User: What chemical problem does this site on bacterial cytochrome c pose?

Expert: It is mostly loops, with nonpolar side chains beside polar backbone groups. A binder must cover the former without burying the latter unpaired. All structures and outcomes here are computed, with no experimental check.

User: The target is: MASGDNMKYGNEFAKLLLAGGFGLLFFCSTGSTALASAPKTGETGFTEHCAACHPAGGNIINPDRTLLRRDREKHGIKSAPDIVRIMRKPGEGMIAFDKNIITDKQAKEIADYIIKTFN
The starting minibinder, our first baseline, is: QAKKVKRLWKKHKKLLYKVVKNAPSVKEKMYANLMTQLAKKFAKDNGRVDKKSVDAFEEALEKFKALNPKSADAKKFIKIMEKFLKLMKKAV

Mutations are always in the binder. Lys29 in helix 2 rests on target Ile95, and Lys52 in helix 3 on target Ile60. Would you expect Lys29→Arg + Lys52→Arg to destabilise the complex?

Expert: No, predicted stability stays about the same, so the baseline stands. Arg29 still meets Ile95, probably through its similar hydrocarbon stem, while Arg52 loses steady contact.

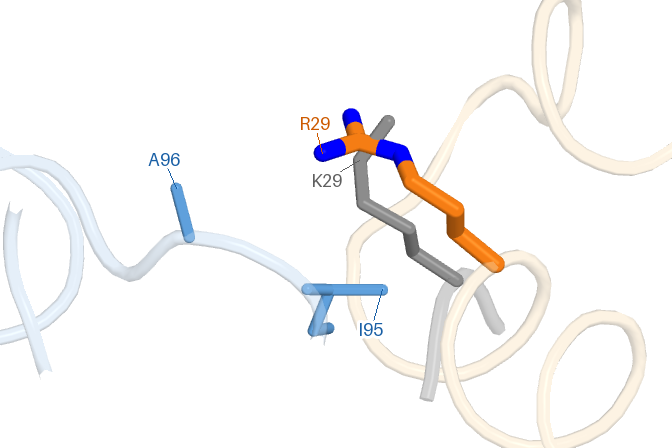
Lys29→Arg near target Ile95 and Ala96, with the old side chain gray, the new orange and target residues blue. Throughout, dashed lines are the polar contacts of just the one model drawn; the text counts only contacts that most of the models share.

User: In helix 2, Met30 contacts target His49 and Ala52, and Leu34 contacts target Ala52, Cys53 and Ile61. What comes of Met30→Ile + Leu34→Phe + Lys52→Trp?

Expert: A large reduction in predicted binding, with no reliable pose. Branching or bulkier rings may crowd the interface.

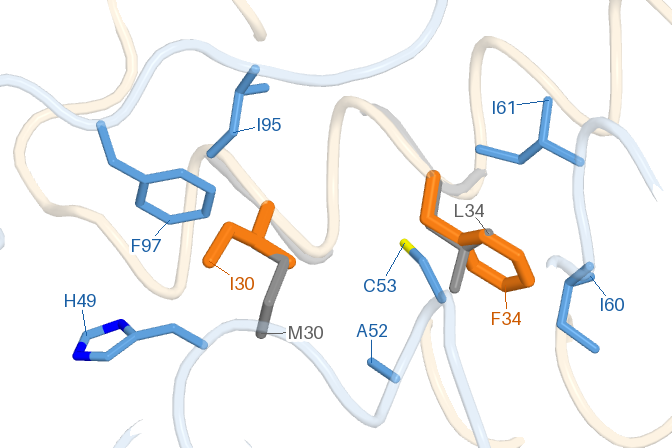
Leu34→Phe and Met30→Ile overlaid on the baseline pose, near target His49, Ala52, Cys53 and Ile61.

User: Also in helix 2, Tyr31 grazes target Ala52, and Lys41 grazes target Ile61. Would Tyr31→Phe + Lys41→Pro hurt?

Expert: Yes, it's predicted to hurt. Phe31 still grazes Ala52, but Pro41 loses contact and may distort the helix.

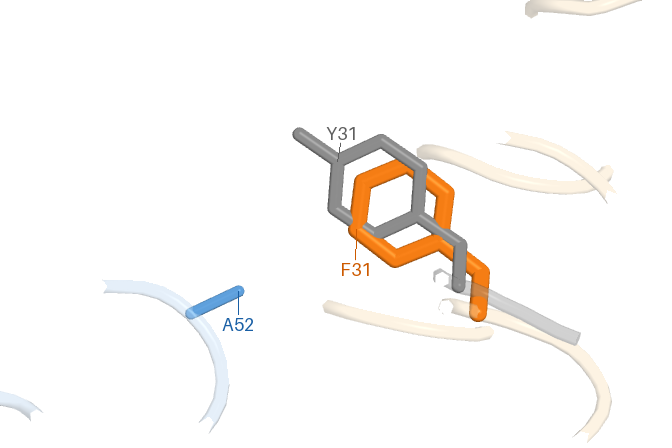
Tyr31→Phe beside target Ala52.

User: Ala56 in helix 3 just reaches target Ile60. Suppose Tyr31→Thr + Lys41→Glu + Ala56→Asp were present. Would the binder be poorer?

Expert: Yes, far poorer in prediction, without a dependable placement. Acidic groups beside the target's isoleucines could be costly.

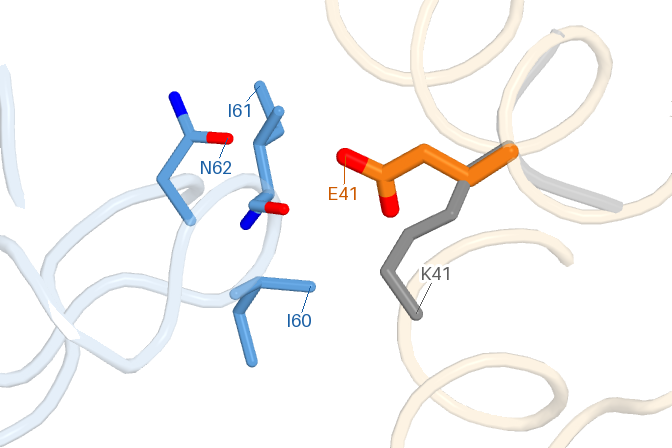
Lys41→Glu overlaid on the baseline pose, near target Ile60, Ile61 and Asn62.

User: In helix 2, Val26 touches target Phe97 and Ile101, and Gln37 touches target Ile61 and Gly93. Is Val26→Leu + Met30→Phe + Gln37→Asn favourable?

Expert: No, it is predicted to be strongly unfavourable, and the pose is uncertain. Leu26 and Phe30, a helical turn apart, may fit poorly together.

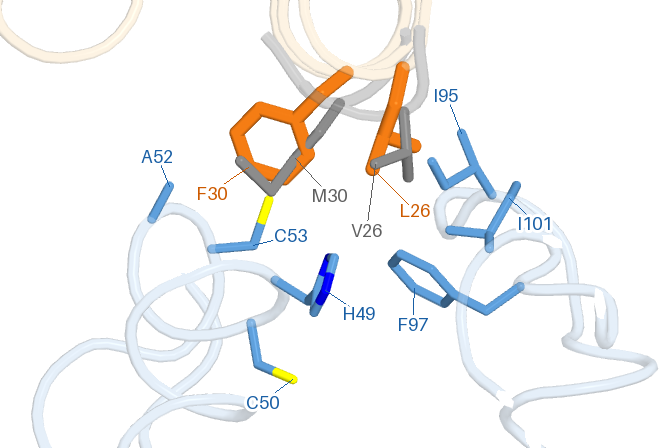
Met30→Phe and Val26→Leu near target His49, Ala52, Phe97 and Ile101.

User: Would you expect Val26→His + Lys52→Glu, at the contacts with target Phe97 and Ile60, to destabilise the complex?

Expert: No, the complex is likely stabilised, and this becomes the baseline. His26 keeps Phe97 and Ile101 and adds Ile95, while Glu52 only brushes Pro55 and Ile60. The flat ring may cover this patch better, though neither mutation is isolated.

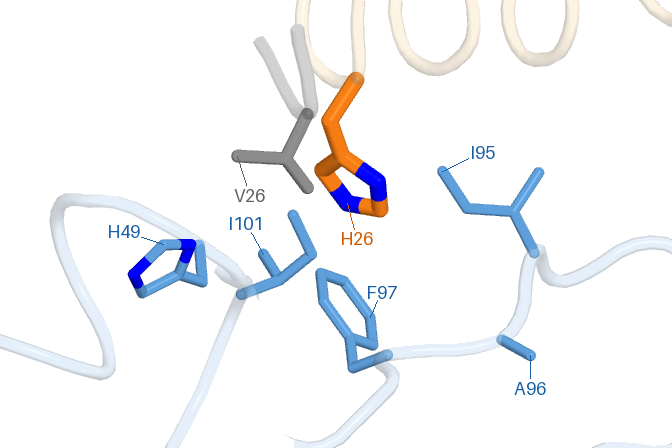
Val26→His near target Ile95, Ala96, Phe97 and Ile101.

User: Tyr17 in helix 1 and Glu28 in helix 2 lack steady target contacts, whereas Gln37 meets Ile61 and Gly93. What's the outcome of Tyr17→Trp + Glu28→Gln + Gln37→Asn?

Expert: A predicted improvement, and all three carry forward. Trp17 and Gln28 stay off the target, and Asn37 keeps only Ile61, so contacts don't explain the gain.

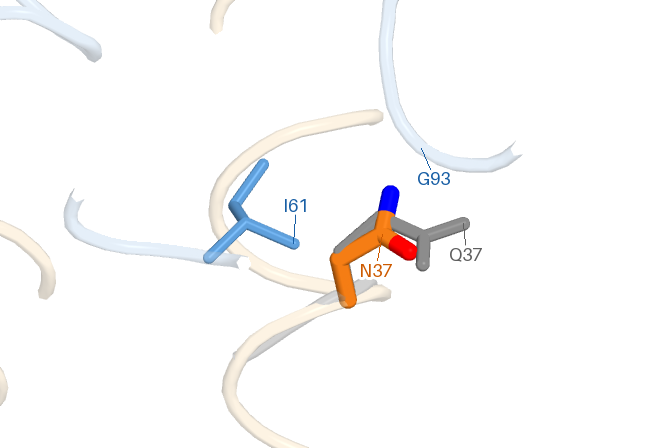
Gln37→Asn near target Ile61 and Gly93.

User: His26 covers target Ile95, Phe97 and Ile101. Asn33 in helix 2 touches Ile95 and hydrogen-bonds to the target's Gly93 backbone. Would His26→Leu + Asn33→Met hurt?

Expert: Yes, it's predicted to hurt badly, leaving no trustworthy pose. Methionine cannot replace that hydrogen bond, and leucine is again suspect at 26.

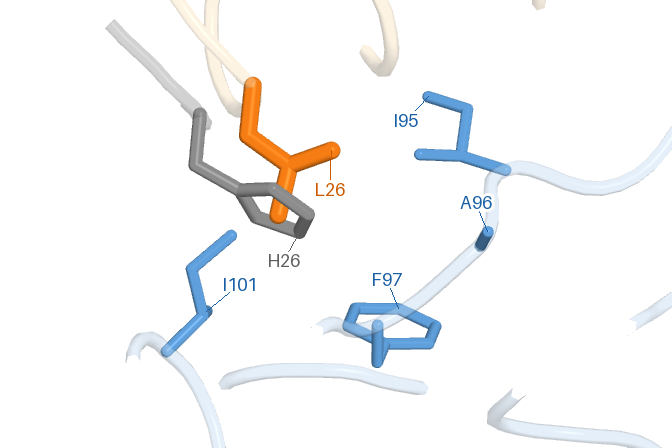
His26→Leu near target Ile95, Phe97 and Ile101.

User: Leu34 lies against target Cys53 and Ile61, Lys40 in helix 2 forms a salt bridge with target Glu92, and Lys41 skims Ile61 and Pro63. Would Leu34→Tyr + Lys40→Asn + Lys41→His make a poorer binder?

Expert: Yes, a much poorer one in prediction, with no clear docking. The salt bridge cannot form, and a ring may be too large at 34.

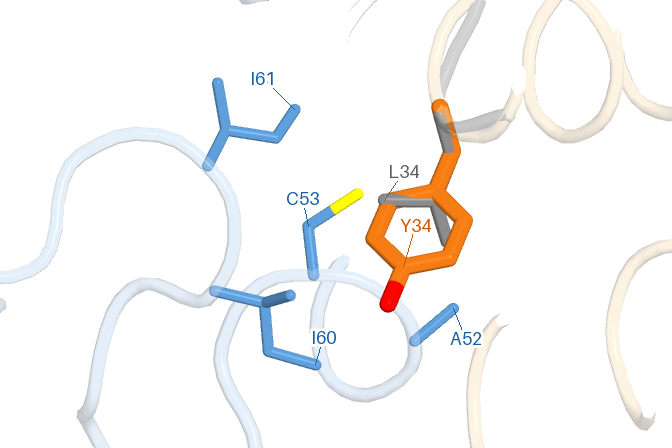
Leu34→Tyr overlaid on the baseline pose, near target Cys53 and Ile61.

User: Lys29 leans on target Ile95, and Lys40 pairs with Glu92. Is Lys29→Leu + Lys40→Tyr favourable?

Expert: It is predicted to be neutral, so the baseline stays. Leu29 keeps Ile95, and Tyr40 has no steady contact. Apparently neither that salt bridge nor a positive charge at 29 is essential.

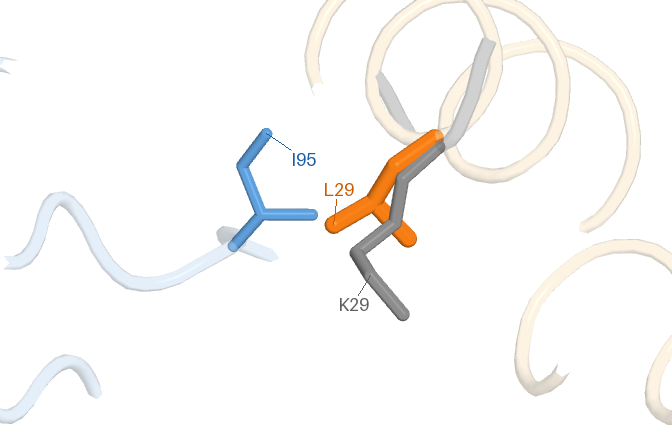
Lys29→Leu beside target Ile95.

User: Glu52 now sits against target Ile60. Would you expect Lys29→Glu + Lys41→His + Glu52→Gln, which also alters the contacts with Ile95 and Ile61, to destabilise the complex?

Expert: Yes, it is likely much destabilised, and its geometry is unresolved. A carboxylate may suit Ile95 poorly, but His41 is a recurring suspect.

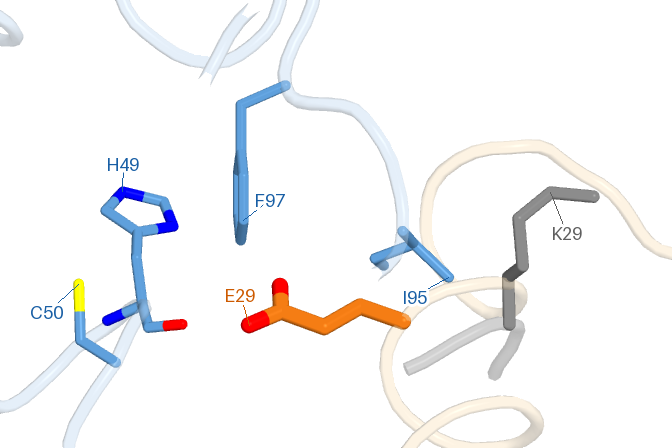
Lys29→Glu overlaid on the baseline pose, near target Ile95 and Phe97.

User: Asn33 bonds to target Gly93, and Lys41 skims Ile61 and Pro63. What's the outcome of Asn33→Lys + Lys41→Phe?

Expert: A large predicted reduction, with no reliable pose. Lysine may be too long for asparagine's backbone bond, though Phe41 could also be responsible.

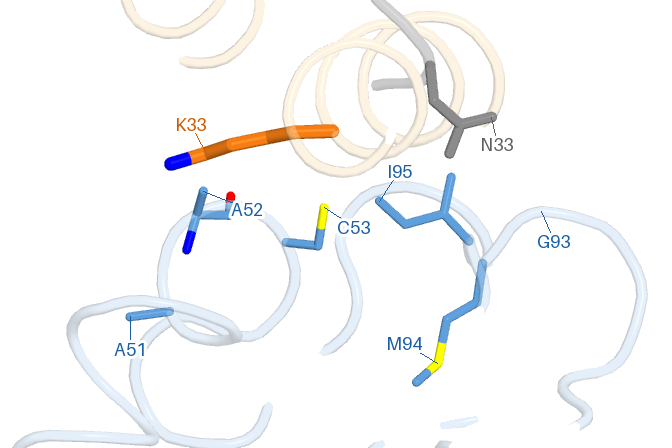
Asn33→Lys overlaid on the baseline pose, near target Gly93, Met94 and Ile95.

User: Leu34 and Asn37 both touch target Ile61, and Lys40 pairs with Glu92. Would Leu34→Arg + Asn37→Arg + Lys40→Arg hurt?

Expert: Yes, it's predicted to hurt greatly, and no placement is convincing. Bulky, charged groups probably sit badly against nonpolar Ile61.

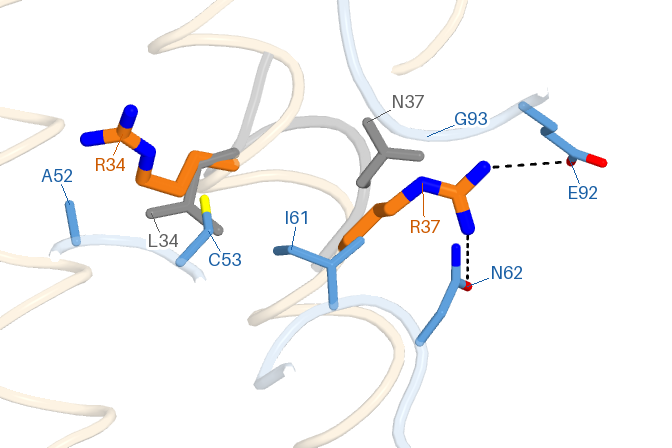
Asn37→Arg and Leu34→Arg near target Cys53, Ile61 and Glu92.

User: Asp45, in a binder loop, has no steady target contact, and Ser53 in helix 3 grazes target Ile60. With Asp45→Gly + Ser53→Val, would the binder be poorer?

Expert: No, it is predicted to be better, and becomes the baseline. Val53 packs against Ile60, binder Leu38 shifts from Ile60 to Ile61, and Lys41 hydrogen-bonds to the Ile61 backbone. Valine plausibly improves the nonpolar fit, although Gly45, still off the target, might help by relaxing its loop.

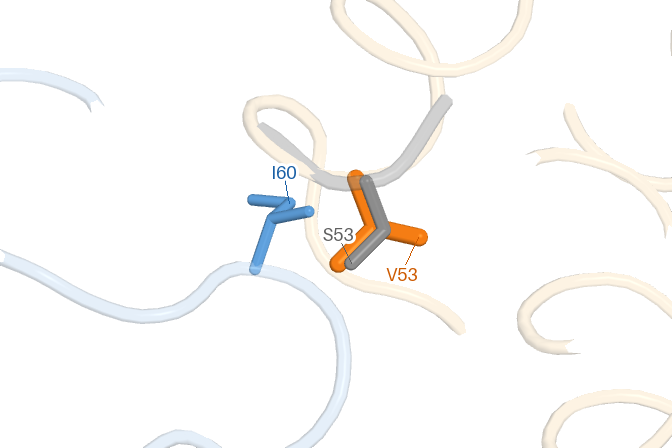
Ser53→Val beside target Ile60.

User: Tyr31 grazes target Ala52, and Val53 meets Ile60. Is Tyr31→Gln + Val53→Phe favourable?

Expert: No, it is predicted to be very unfavourable. Neither new residue holds a contact. Leu38 regains Ile60, but Glu52 loses it, and His26 loses the baseline's hydrogen bond to the target's Ala96 backbone. Phenylalanine may be too large, or Tyr31 may support the binder's fold.

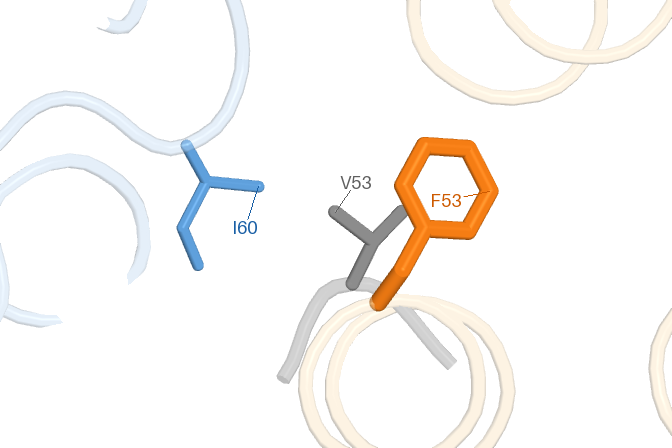
Val53→Phe beside target Ile60.

User: Met30 now rests on target Ile95, and Glu52 on Ile60. Would you expect Met30→Leu + Glu52→Gln to destabilise the complex?

Expert: No, predicted stability barely moves, and the baseline stays. Both contacts persist, probably because the replacements are similar in size.

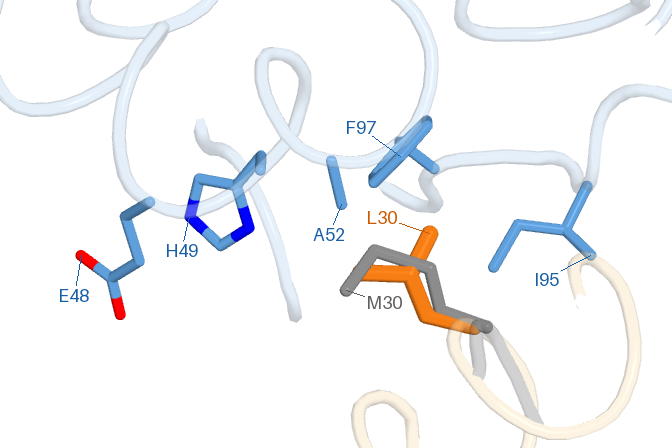
Met30→Leu near target His49, Ala52, Ile95 and Phe97.

User: Lys29 touches target Ile95, and Glu52 touches Ile60. What's the outcome of Lys29→Trp + Glu52→Gly?

Expert: A large predicted reduction, without a credible pose. Tryptophan may crowd the target loop, while glycine removes a side chain and could loosen helix 3.

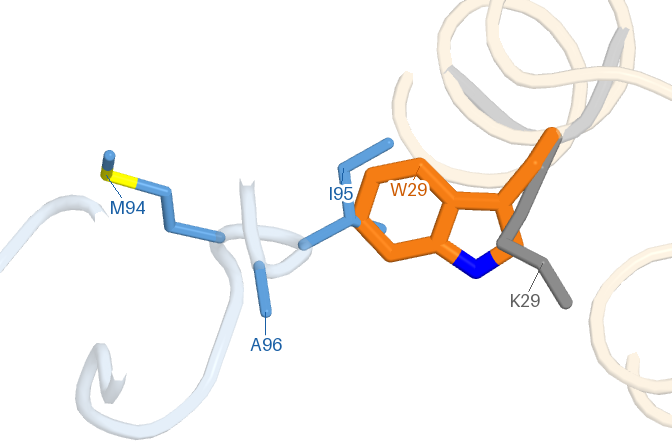
Lys29→Trp overlaid on the baseline pose, near target Met94, Ile95 and Ala96.

User: Which design is best overall?

Expert: The round 14 baseline, carrying Tyr17→Trp + Val26→His + Glu28→Gln + Gln37→Asn + Asp45→Gly + Lys52→Glu + Ser53→Val. It is predicted to bind far better than the start, with a confidently modelled interface.

Its sequence is: QAKKVKRLWKKHKKLLWKVVKNAPSHKQKMYANLMTNLAKKFAKGNGRVDKEVVDAFEEALEKFKALNPKSADAKKFIKIMEKFLKLMKKAV

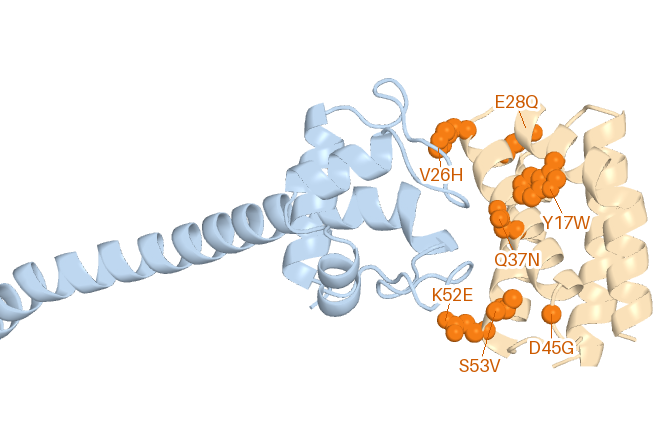
The final complex, with the target pale blue, the binder pale orange and side chains differing from the start as orange spheres.

User: What does this target want from a binder?

Expert: The predictions favor covering two nonpolar patches while pairing with the nearby backbone. At target Ile95, Phe97 and Ile101, they favor binder His26, which also bonds to Ala96, and Asn33, which bonds to Gly93. Ile95 accepts lysine, arginine or leucine at binder position 29, and methionine or leucine at 30.

At target Ile60 and Ile61, they favor compact binder side chains: Leu34, Asn37, Leu38, Val53 and Ala56. Lys41 supplies a hydrogen bond to the backbone, position 52 takes glutamate or glutamine, and Lys40's salt bridge appears dispensable.

They disfavor large aromatic rings at 29, 30, 34, 52 and 53, arginine at 34 and 37, acids at 29 and 56, leucine at 26, and replacing Tyr31, Asn33 or Lys41. These warnings all come from combined mutations, so individual blame remains uncertain.